Mutations in a nanobody modelled against an ABM domain-containing protein

The starting design was a nanobody that sat against the strands and a neighbouring helix of its target, an ABM domain-containing protein from Alphaproteobacteria. All structures and effects on binding described here were computed, so they are plausible estimates and not measurements.

Target sequence: MQQDAVIEWAPFRTKPGVTAEAVIAAADEVQKDFLAHQPGFVSRELLRGGDGEWTDLVVWESRAAVDAAMQKVADDPVCGRYFSLMDMGEHRTAAYSCLGG

Starting nanobody: QVQLQESGGGLVQPGGSLRLSCAASGRTSNILTASWFRQAPGKEREFVATAYYLSGSTFYADSVQGRFTVSRDNAKNTVYLQMNSLKPEDTAVYYCAIAQLLTPGKARLYWGQGTQVTVSS

A model of the two together, with the target as the first chain:
Amino acid sequence: MQQDAVIEWAPFRTKPGVTAEAVIAAADEVQKDFLAHQPGFVSRELLRGGDGEWTDLVVWESRAAVDAAMQKVADDPVCGRYFSLMDMGEHRTAAYSCLGG
Amino acid sequence: QVQLQESGGGLVQPGGSLRLSCAASGRTSNILTASWFRQAPGKEREFVATAYYLSGSTFYADSVQGRFTVSRDNAKNTVYLQMNSLKPEDTAVYYCAIAQLLTPGKARLYWGQGTQVTVSS
């Protein structure tokens, strides 16, 4: 069986002073406690870029699965703690809306 | 096209072990992930484990962490799930899923037919 799937990639930067260990730990909690329970979730890889730069690469079965998950993000405390590590500048809004709300 | 074949399921007692295999054939370039999911009767499919092709790392659901290990044999285009310390709660049909990169923003997702794992006294 095969199907077309959606890749979301969401670059972000961390706030000053946030350690890589803190980002990795929070991202793992989001995957275990939120993403892994979402209908249509396939996989998430956290990629590390330059200093303070990261990307979430997420595979979903469909755009509908992404949209459904995003409706739940605002009320999820694990997602909220992850987003609190991010520098949410205006020019980054589109890239983070799928995960950050 | 990629075709997937799972094998290695069966009946095992609690505390036992099984190794599942997922052999991929066809056009297997540009694979992003190989993942295992499981579905018990009357329940939604749940994530079990992933092997990441880019980084070489792995990730596990909390319910299997420390008991299950996902690994790859690239020469055989095969992904394995070693399942140790099996519990009745692990009873399910196990599915292999391969995500293949097509273009930025899109992947092709392939599913195997599933292999039954039954953990019972």

Numbering runs sequentially along each chain, without an antibody scheme, and residues belong to the nanobody unless assigned to the target.

CDR3 and the adjoining framework ran alongside the target's first strand, with Gly105, Ala107, Leu109 and Trp111 pairing backbone to backbone with target Ile7, Ala5, Gln3 and Met1. In CDR1, Thr33 rested on target Ser43. In CDR2, Tyr52 and Ser55 met target Arg44 and Glu45, while Phe59 lay against the helix. Framework Phe37 and Phe47 covered target Val42 and Ala36, and Arg45 formed a salt bridge with target Glu61.

Trial 1. L109F with Y110F caused a large predicted loss relative to the starting design. Leu109 had paired with the backbone of target Gln3 and nestled against target Val42 and Glu61, while Tyr110 lay on target Gln2. The variant could not be placed reliably. A rigid ring at 109 may have crowded the strand pairing, although the two mutations were not separated.

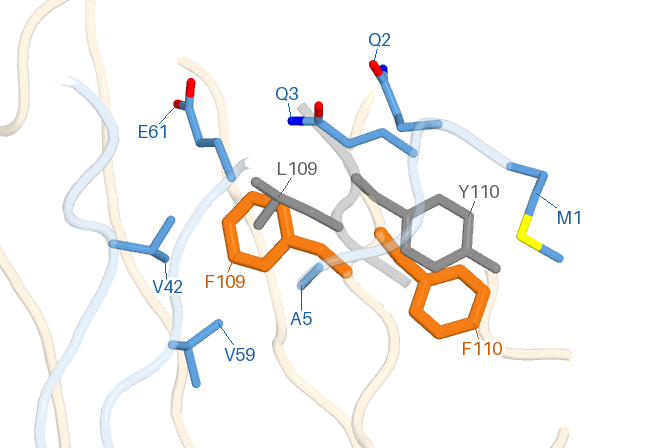
L109F and Y110F near target Gln2, Gln3, Val42 and Glu61, with old side chains gray, new ones orange and target residues blue. In every panel, a dashed line is a polar contact in that particular model; the text counts only contacts that most of the models share.

Trial 2. Y52N with F59H increased predicted affinity, and this variant became the current lead. Asn52 kept the hydrogen bond to the backbone of target Arg44 but gave up the tyrosine's bond to target Gln31. His59 touched only target Gln31, whereas phenylalanine had also reached target Asp28 and Lys32. Meanwhile, Leu54 gained a backbone hydrogen bond to target Glu45 and settled against it and target Leu47, suggesting that less bulk let CDR2 sit closer.

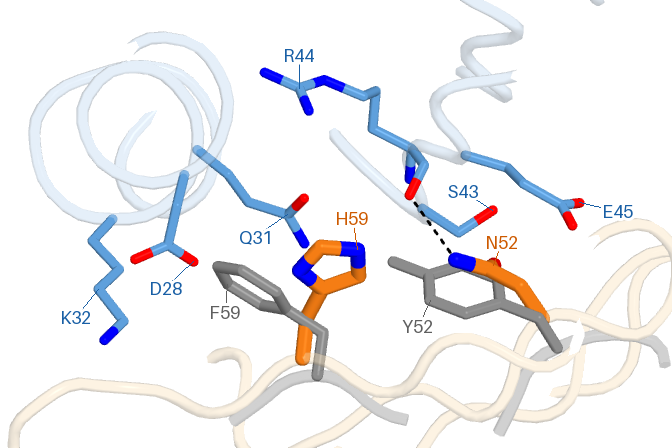
Y52N and F59H with target Asp28, Gln31, Lys32, Arg44 and Glu45.

Trial 3. L32I with T33S produced a large predicted gain, and both were carried forward. Leu32 had rested on target Ile7, while Ile32 only grazed target Ile7, Glu45, Leu57 and Val59. Ser33 retained the hydrogen bond to target Ser43 without threonine's packing. Nearby, Ser35 gained a hydrogen bond to the backbone of target Val42, and Phe47 reached target Phe41. Removing the threonine methyl may have helped the surfaces close together, but neither mutation was tested alone.

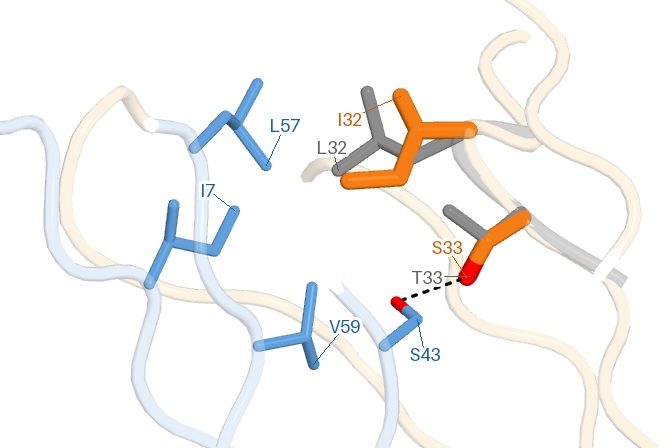
L32I and T33S with target Ile7, Ser43, Leu57 and Val59.

Trial 4. P104I left predicted binding essentially unchanged and was not kept. Pro104 had no persistent contact, whereas isoleucine lay against target Trp9. An aliphatic side chain suits an indole ring, but this added contact brought no evident benefit.

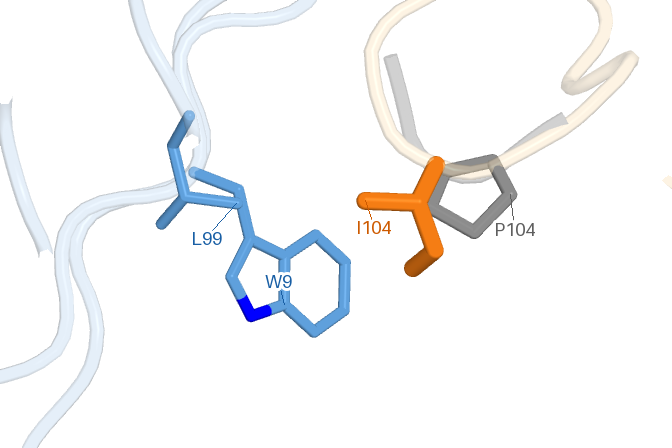
P104I with target Trp9 and Leu99.

Trial 5. With L54Y and Y110N, the modelled interaction stayed about as strong, and the current lead stood. Tyr54 preserved the leucine's contacts with target Glu45 and Leu47 and extended to target Leu57. Asn110 replaced packing against target Gln2 with a hydrogen bond, and Ile32 closed onto target Ile7 and Val59. Either both mutations were tolerated or their effects cancelled.

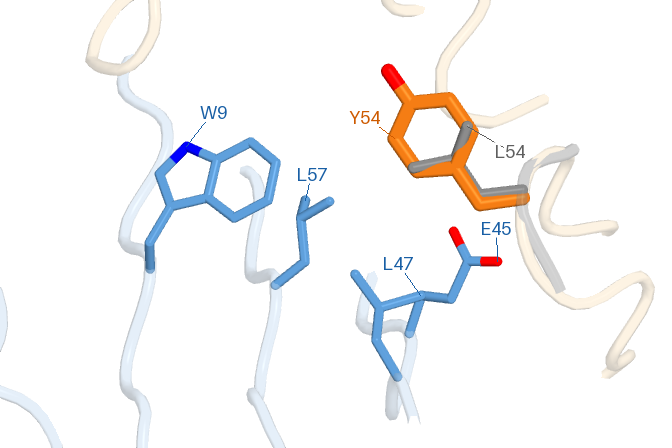
L54Y with target Trp9, Glu45, Leu47 and Leu57.

Trial 6. I32E with T103M sharply decreased predicted affinity. Where isoleucine had lightly met a mostly nonpolar patch, Glu32 lay against target Leu57 and close to the negative charge of target Glu45. Met103 lost the threonine's faint contact with target Ile7. Charge repulsion and the cost of drawing a carboxylate out of water make position 32 the likelier cause.

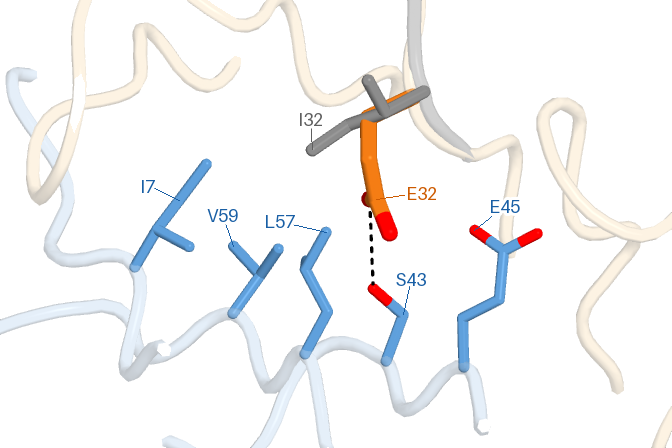
I32E with target Ile7, Glu45, Leu57 and Val59.

Trial 7. N52S alone made the modelled interaction much weaker. Serine hydrogen-bonded to target Glu45 in place of the asparagine's bond to the backbone of target Arg44, and Ser55 no longer packed against target Glu45. The shorter side chain apparently could not reach that backbone, and its new bond seemed a poor substitute.

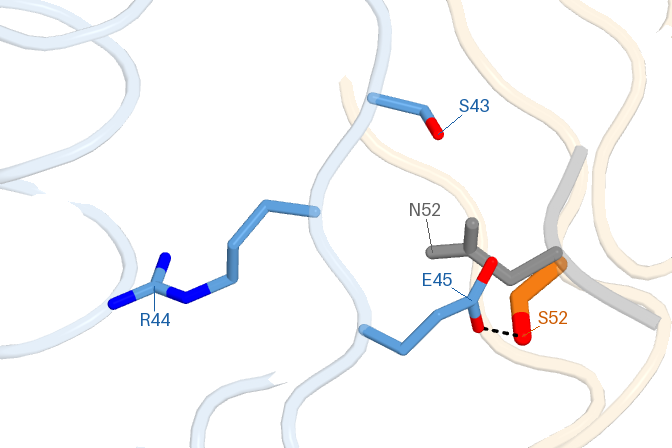
N52S with target Ser43, Arg44 and Glu45.

Trial 8. K106M with R108Y was expected to reduce affinity greatly. Tyr108 still lay on target Gln2 but could not reproduce the arginine's salt bridge with target Asp4. Lys106 had skimmed target Ala5 and Ile7, whereas Met106 rested against target Asp4. Removing both positive charges near this acidic residue plausibly accounted for the loss.

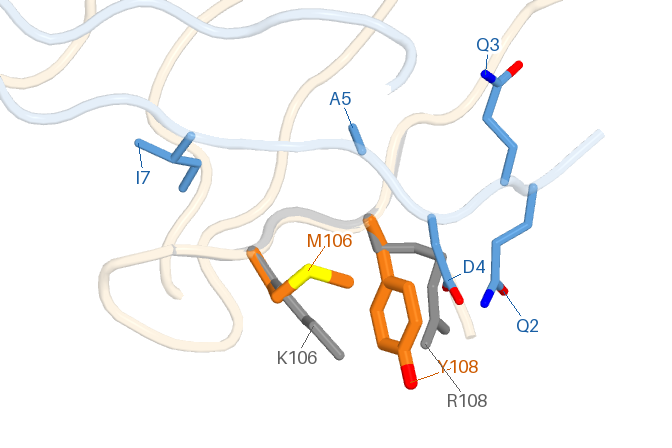
K106M and R108Y with target Gln2, Asp4, Ala5 and Ile7.

Trial 9. L54F with K106W reduced predicted binding. Phe54 kept the backbone hydrogen bond to target Glu45 but traded target Leu47 for target Leu57. Trp106 covered target Ala5 and Val6, where lysine had made little contact, and Thr50 gained contact with target Ser43. The added packing did not explain the decline, which may have reflected the lost charge at 106 or the shift at 54.

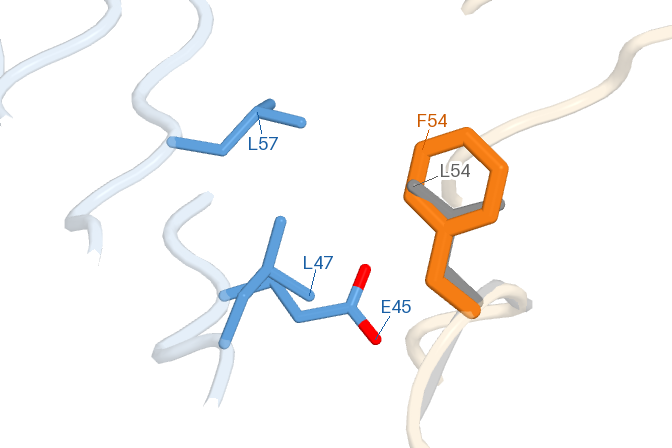
L54F with target Glu45, Leu47 and Leu57.

Trial 10. N52Y, a return to the starting residue, brought a large predicted loss. Tyrosine kept the bond to the backbone of target Arg44 and recovered its bond to target Gln31, but Leu54 lost both its backbone hydrogen bond and its packing with target Glu45. This mirrored trial 2 and isolated the value of Asn52 in the current lead. The ring probably held the neighbouring loop away from the target, despite making more contacts itself.

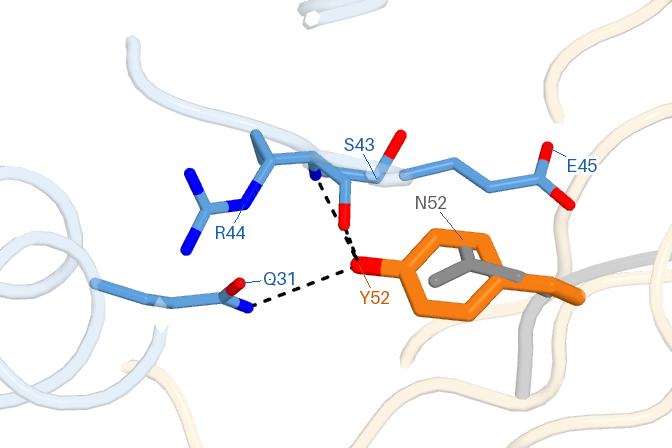
N52Y with target Gln31, Ser43, Arg44 and Glu45.

Trial 11. After S33G and L109T, predicted affinity fell steeply, and no dependable binding geometry emerged. Glycine removed the hydroxyl that had bonded to target Ser43, while threonine offered less nonpolar reach than the leucine that had lain against target Gln3 and Val42. Either change could have been responsible.

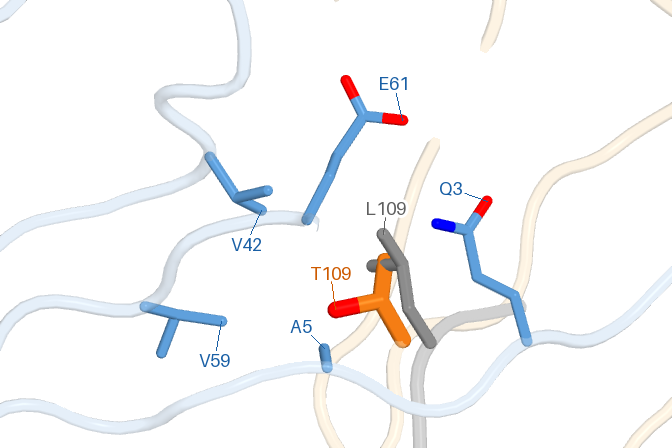
L109T, overlaid on the earlier design's pose, with target Gln3, Ala5, Val42 and Glu61.

Trial 12. S33D with L109P greatly weakened the modelled interaction and left the nanobody's placement uncertain. Proline lacks an amide hydrogen and fits poorly in paired strands, so it probably disrupted the leucine's pairing with target Gln3. Aspartate also introduced a charge where a neutral hydroxyl had met target Ser43.

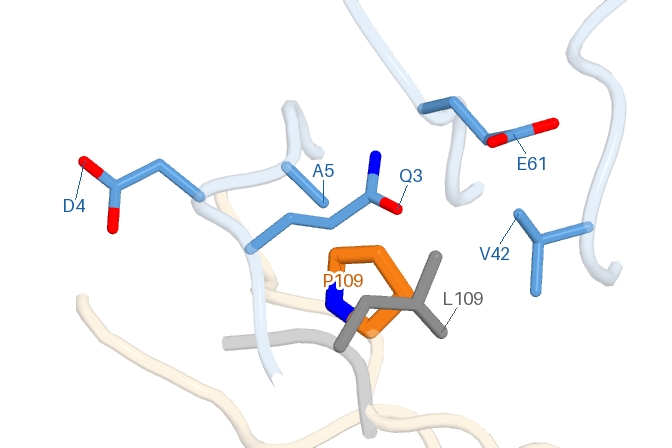
L109P, overlaid on the earlier design's pose, with target Gln3, Asp4, Ala5 and Val42.

Trial 13. I32L with S55Y made no appreciable difference to predicted binding, and neither was retained. Leu32 sat more firmly on target Ile7 and Leu57. Tyr55 exchanged the serine's side-chain bond to target Glu45 for one to the backbone of target Arg48. Gly56 gained a backbone bond to target Glu45, while Leu54 lost its packing there. Tolerance of the original leucine hinted that T33S mattered more in trial 3, although Tyr55 could have masked a cost.

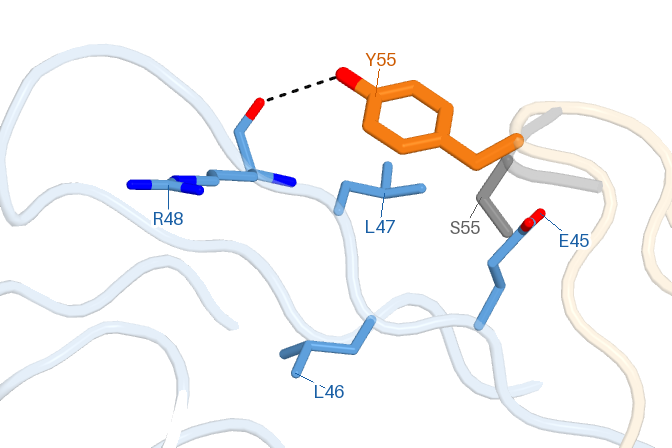
S55Y with target Glu45, Leu46, Leu47 and Arg48.

Trial 14. T103Y with P104I gave neither a clear predicted gain nor a loss, so the current lead remained. Tyr103, like threonine, only brushed target Ile7, and Ile104 again reached target Trp9. Lys106 also acquired a salt bridge with target Asp4. As in trial 4, extra contact around this part of CDR3 conferred no advantage.

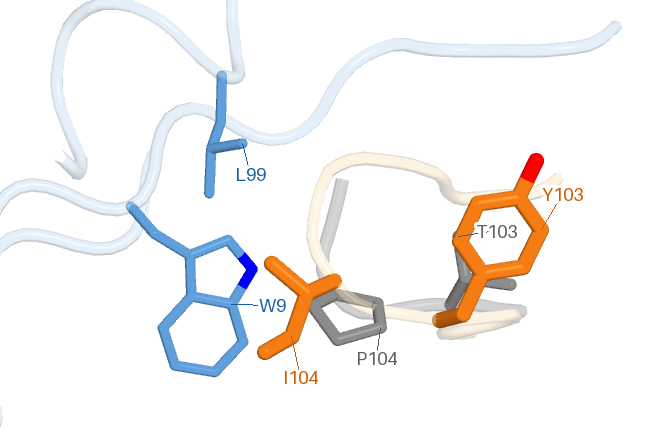
T103Y and P104I with target Trp9 and Leu99.

Trial 15. S55T held predicted affinity about level and was not adopted. Threonine reproduced the serine's packing and its backbone and side-chain hydrogen bonds with target Glu45. The additional methyl group appeared to fit without contributing.

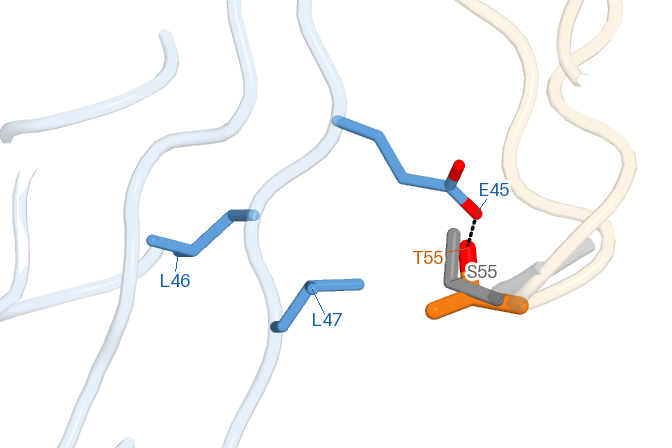
S55T with target Glu45, Leu46 and Leu47.

Trial 16. Y53R with L109F strongly reduced predicted binding, and the variant had no trustworthy placement. Tyr53 had made only glancing contact with target Glu45, whereas Leu109 had been seated against target Gln3 and Val42. The similar result in trial 1 pointed to the shared phenylalanine, though it was never tested alone.

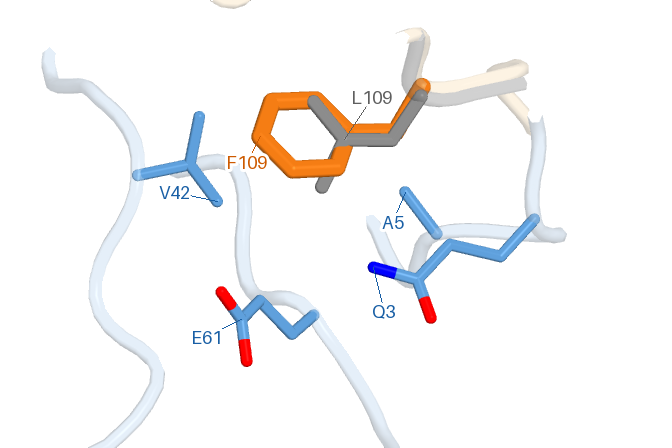
L109F with target Gln3, Ala5, Val42 and Glu61.

Trial 17. S35Y with P104S led to a large predicted loss, with no well-defined complex. Ser35 had hydrogen-bonded to the backbone of target Val42, and a tyrosine ring probably could not fit in that space. Pro104 had no lasting contact and had tolerated isoleucine, making it the less likely source, although serine might have loosened the loop.

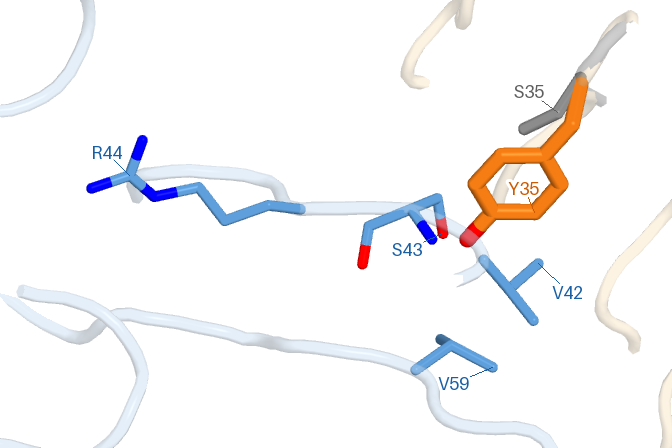
S35Y, overlaid on the earlier design's pose, with target Val42, Ser43, Arg44 and Val59.

Trial 18. T28I improved predicted binding and was kept. Neither threonine nor isoleucine made sustained contact with the target. However, the backbone of Val2 gained a hydrogen bond to target Gln2, and Ile32 settled onto target Ile7 and Val59. The effect seemed indirect, perhaps through the shape of CDR1, but the contacts did not establish how.

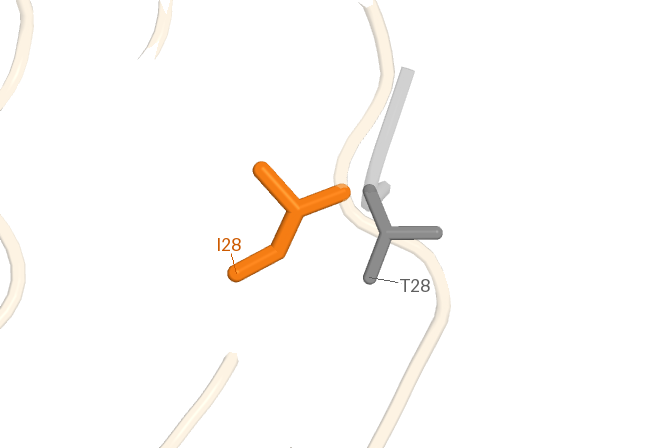
T28I, with no target residue near enough to be drawn.

The best design came from trial 18 and carried T28I, L32I, T33S, Y52N and F59H. Its predicted affinity was far higher than that of the starting design, and its interface was modelled with confidence.

Final nanobody: QVQLQESGGGLVQPGGSLRLSCAASGRISNIISASWFRQAPGKEREFVATANYLSGSTHYADSVQGRFTVSRDNAKNTVYLQMNSLKPEDTAVYYCAIAQLLTPGKARLYWGQGTQVTVSS

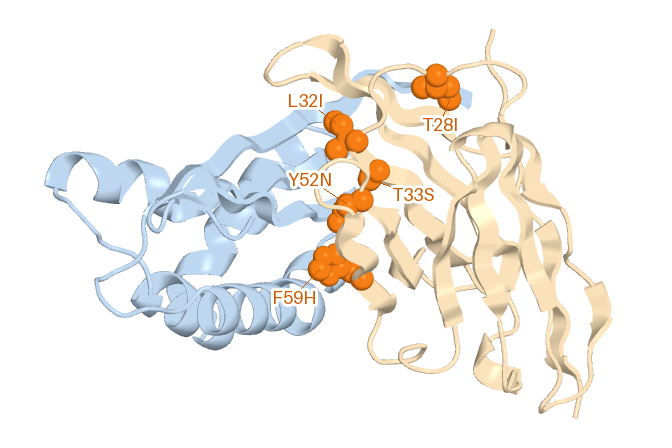
The final complex, with the target pale blue, the nanobody pale orange and side chains that differ from the start as orange spheres.

Overall, the predictions favored a binder that pairs with the target's first strand through the backbones of Gly105, Ala107, Leu109 and Trp111, with leucine at 109 against target Val42. Every variant carrying phenylalanine, threonine or proline there suffered a large predicted loss, although each had a second mutation. Positive side chains at 106 and 108 also appeared worth keeping near target Asp4, even though the final model showed no salt bridge to it. Framework Phe37, Phe47 and Arg45 still supported the interface but were never varied.

Along target Val42 to Glu45, the predictions favored compact polar side chains: serine at 33 and 35, and especially asparagine at 52, where serine seemed too short and tyrosine too bulky. Position 32 suited isoleucine or leucine facing target Ile7, while the backbones of 54 and 55 held target Glu45 with some latitude in their side chains. Isoleucine at 28 was favored without touching the target. The predictions argued against an acidic residue at 32 or a large ring at 35, and offered no reward for extra bulk at 103 and 104.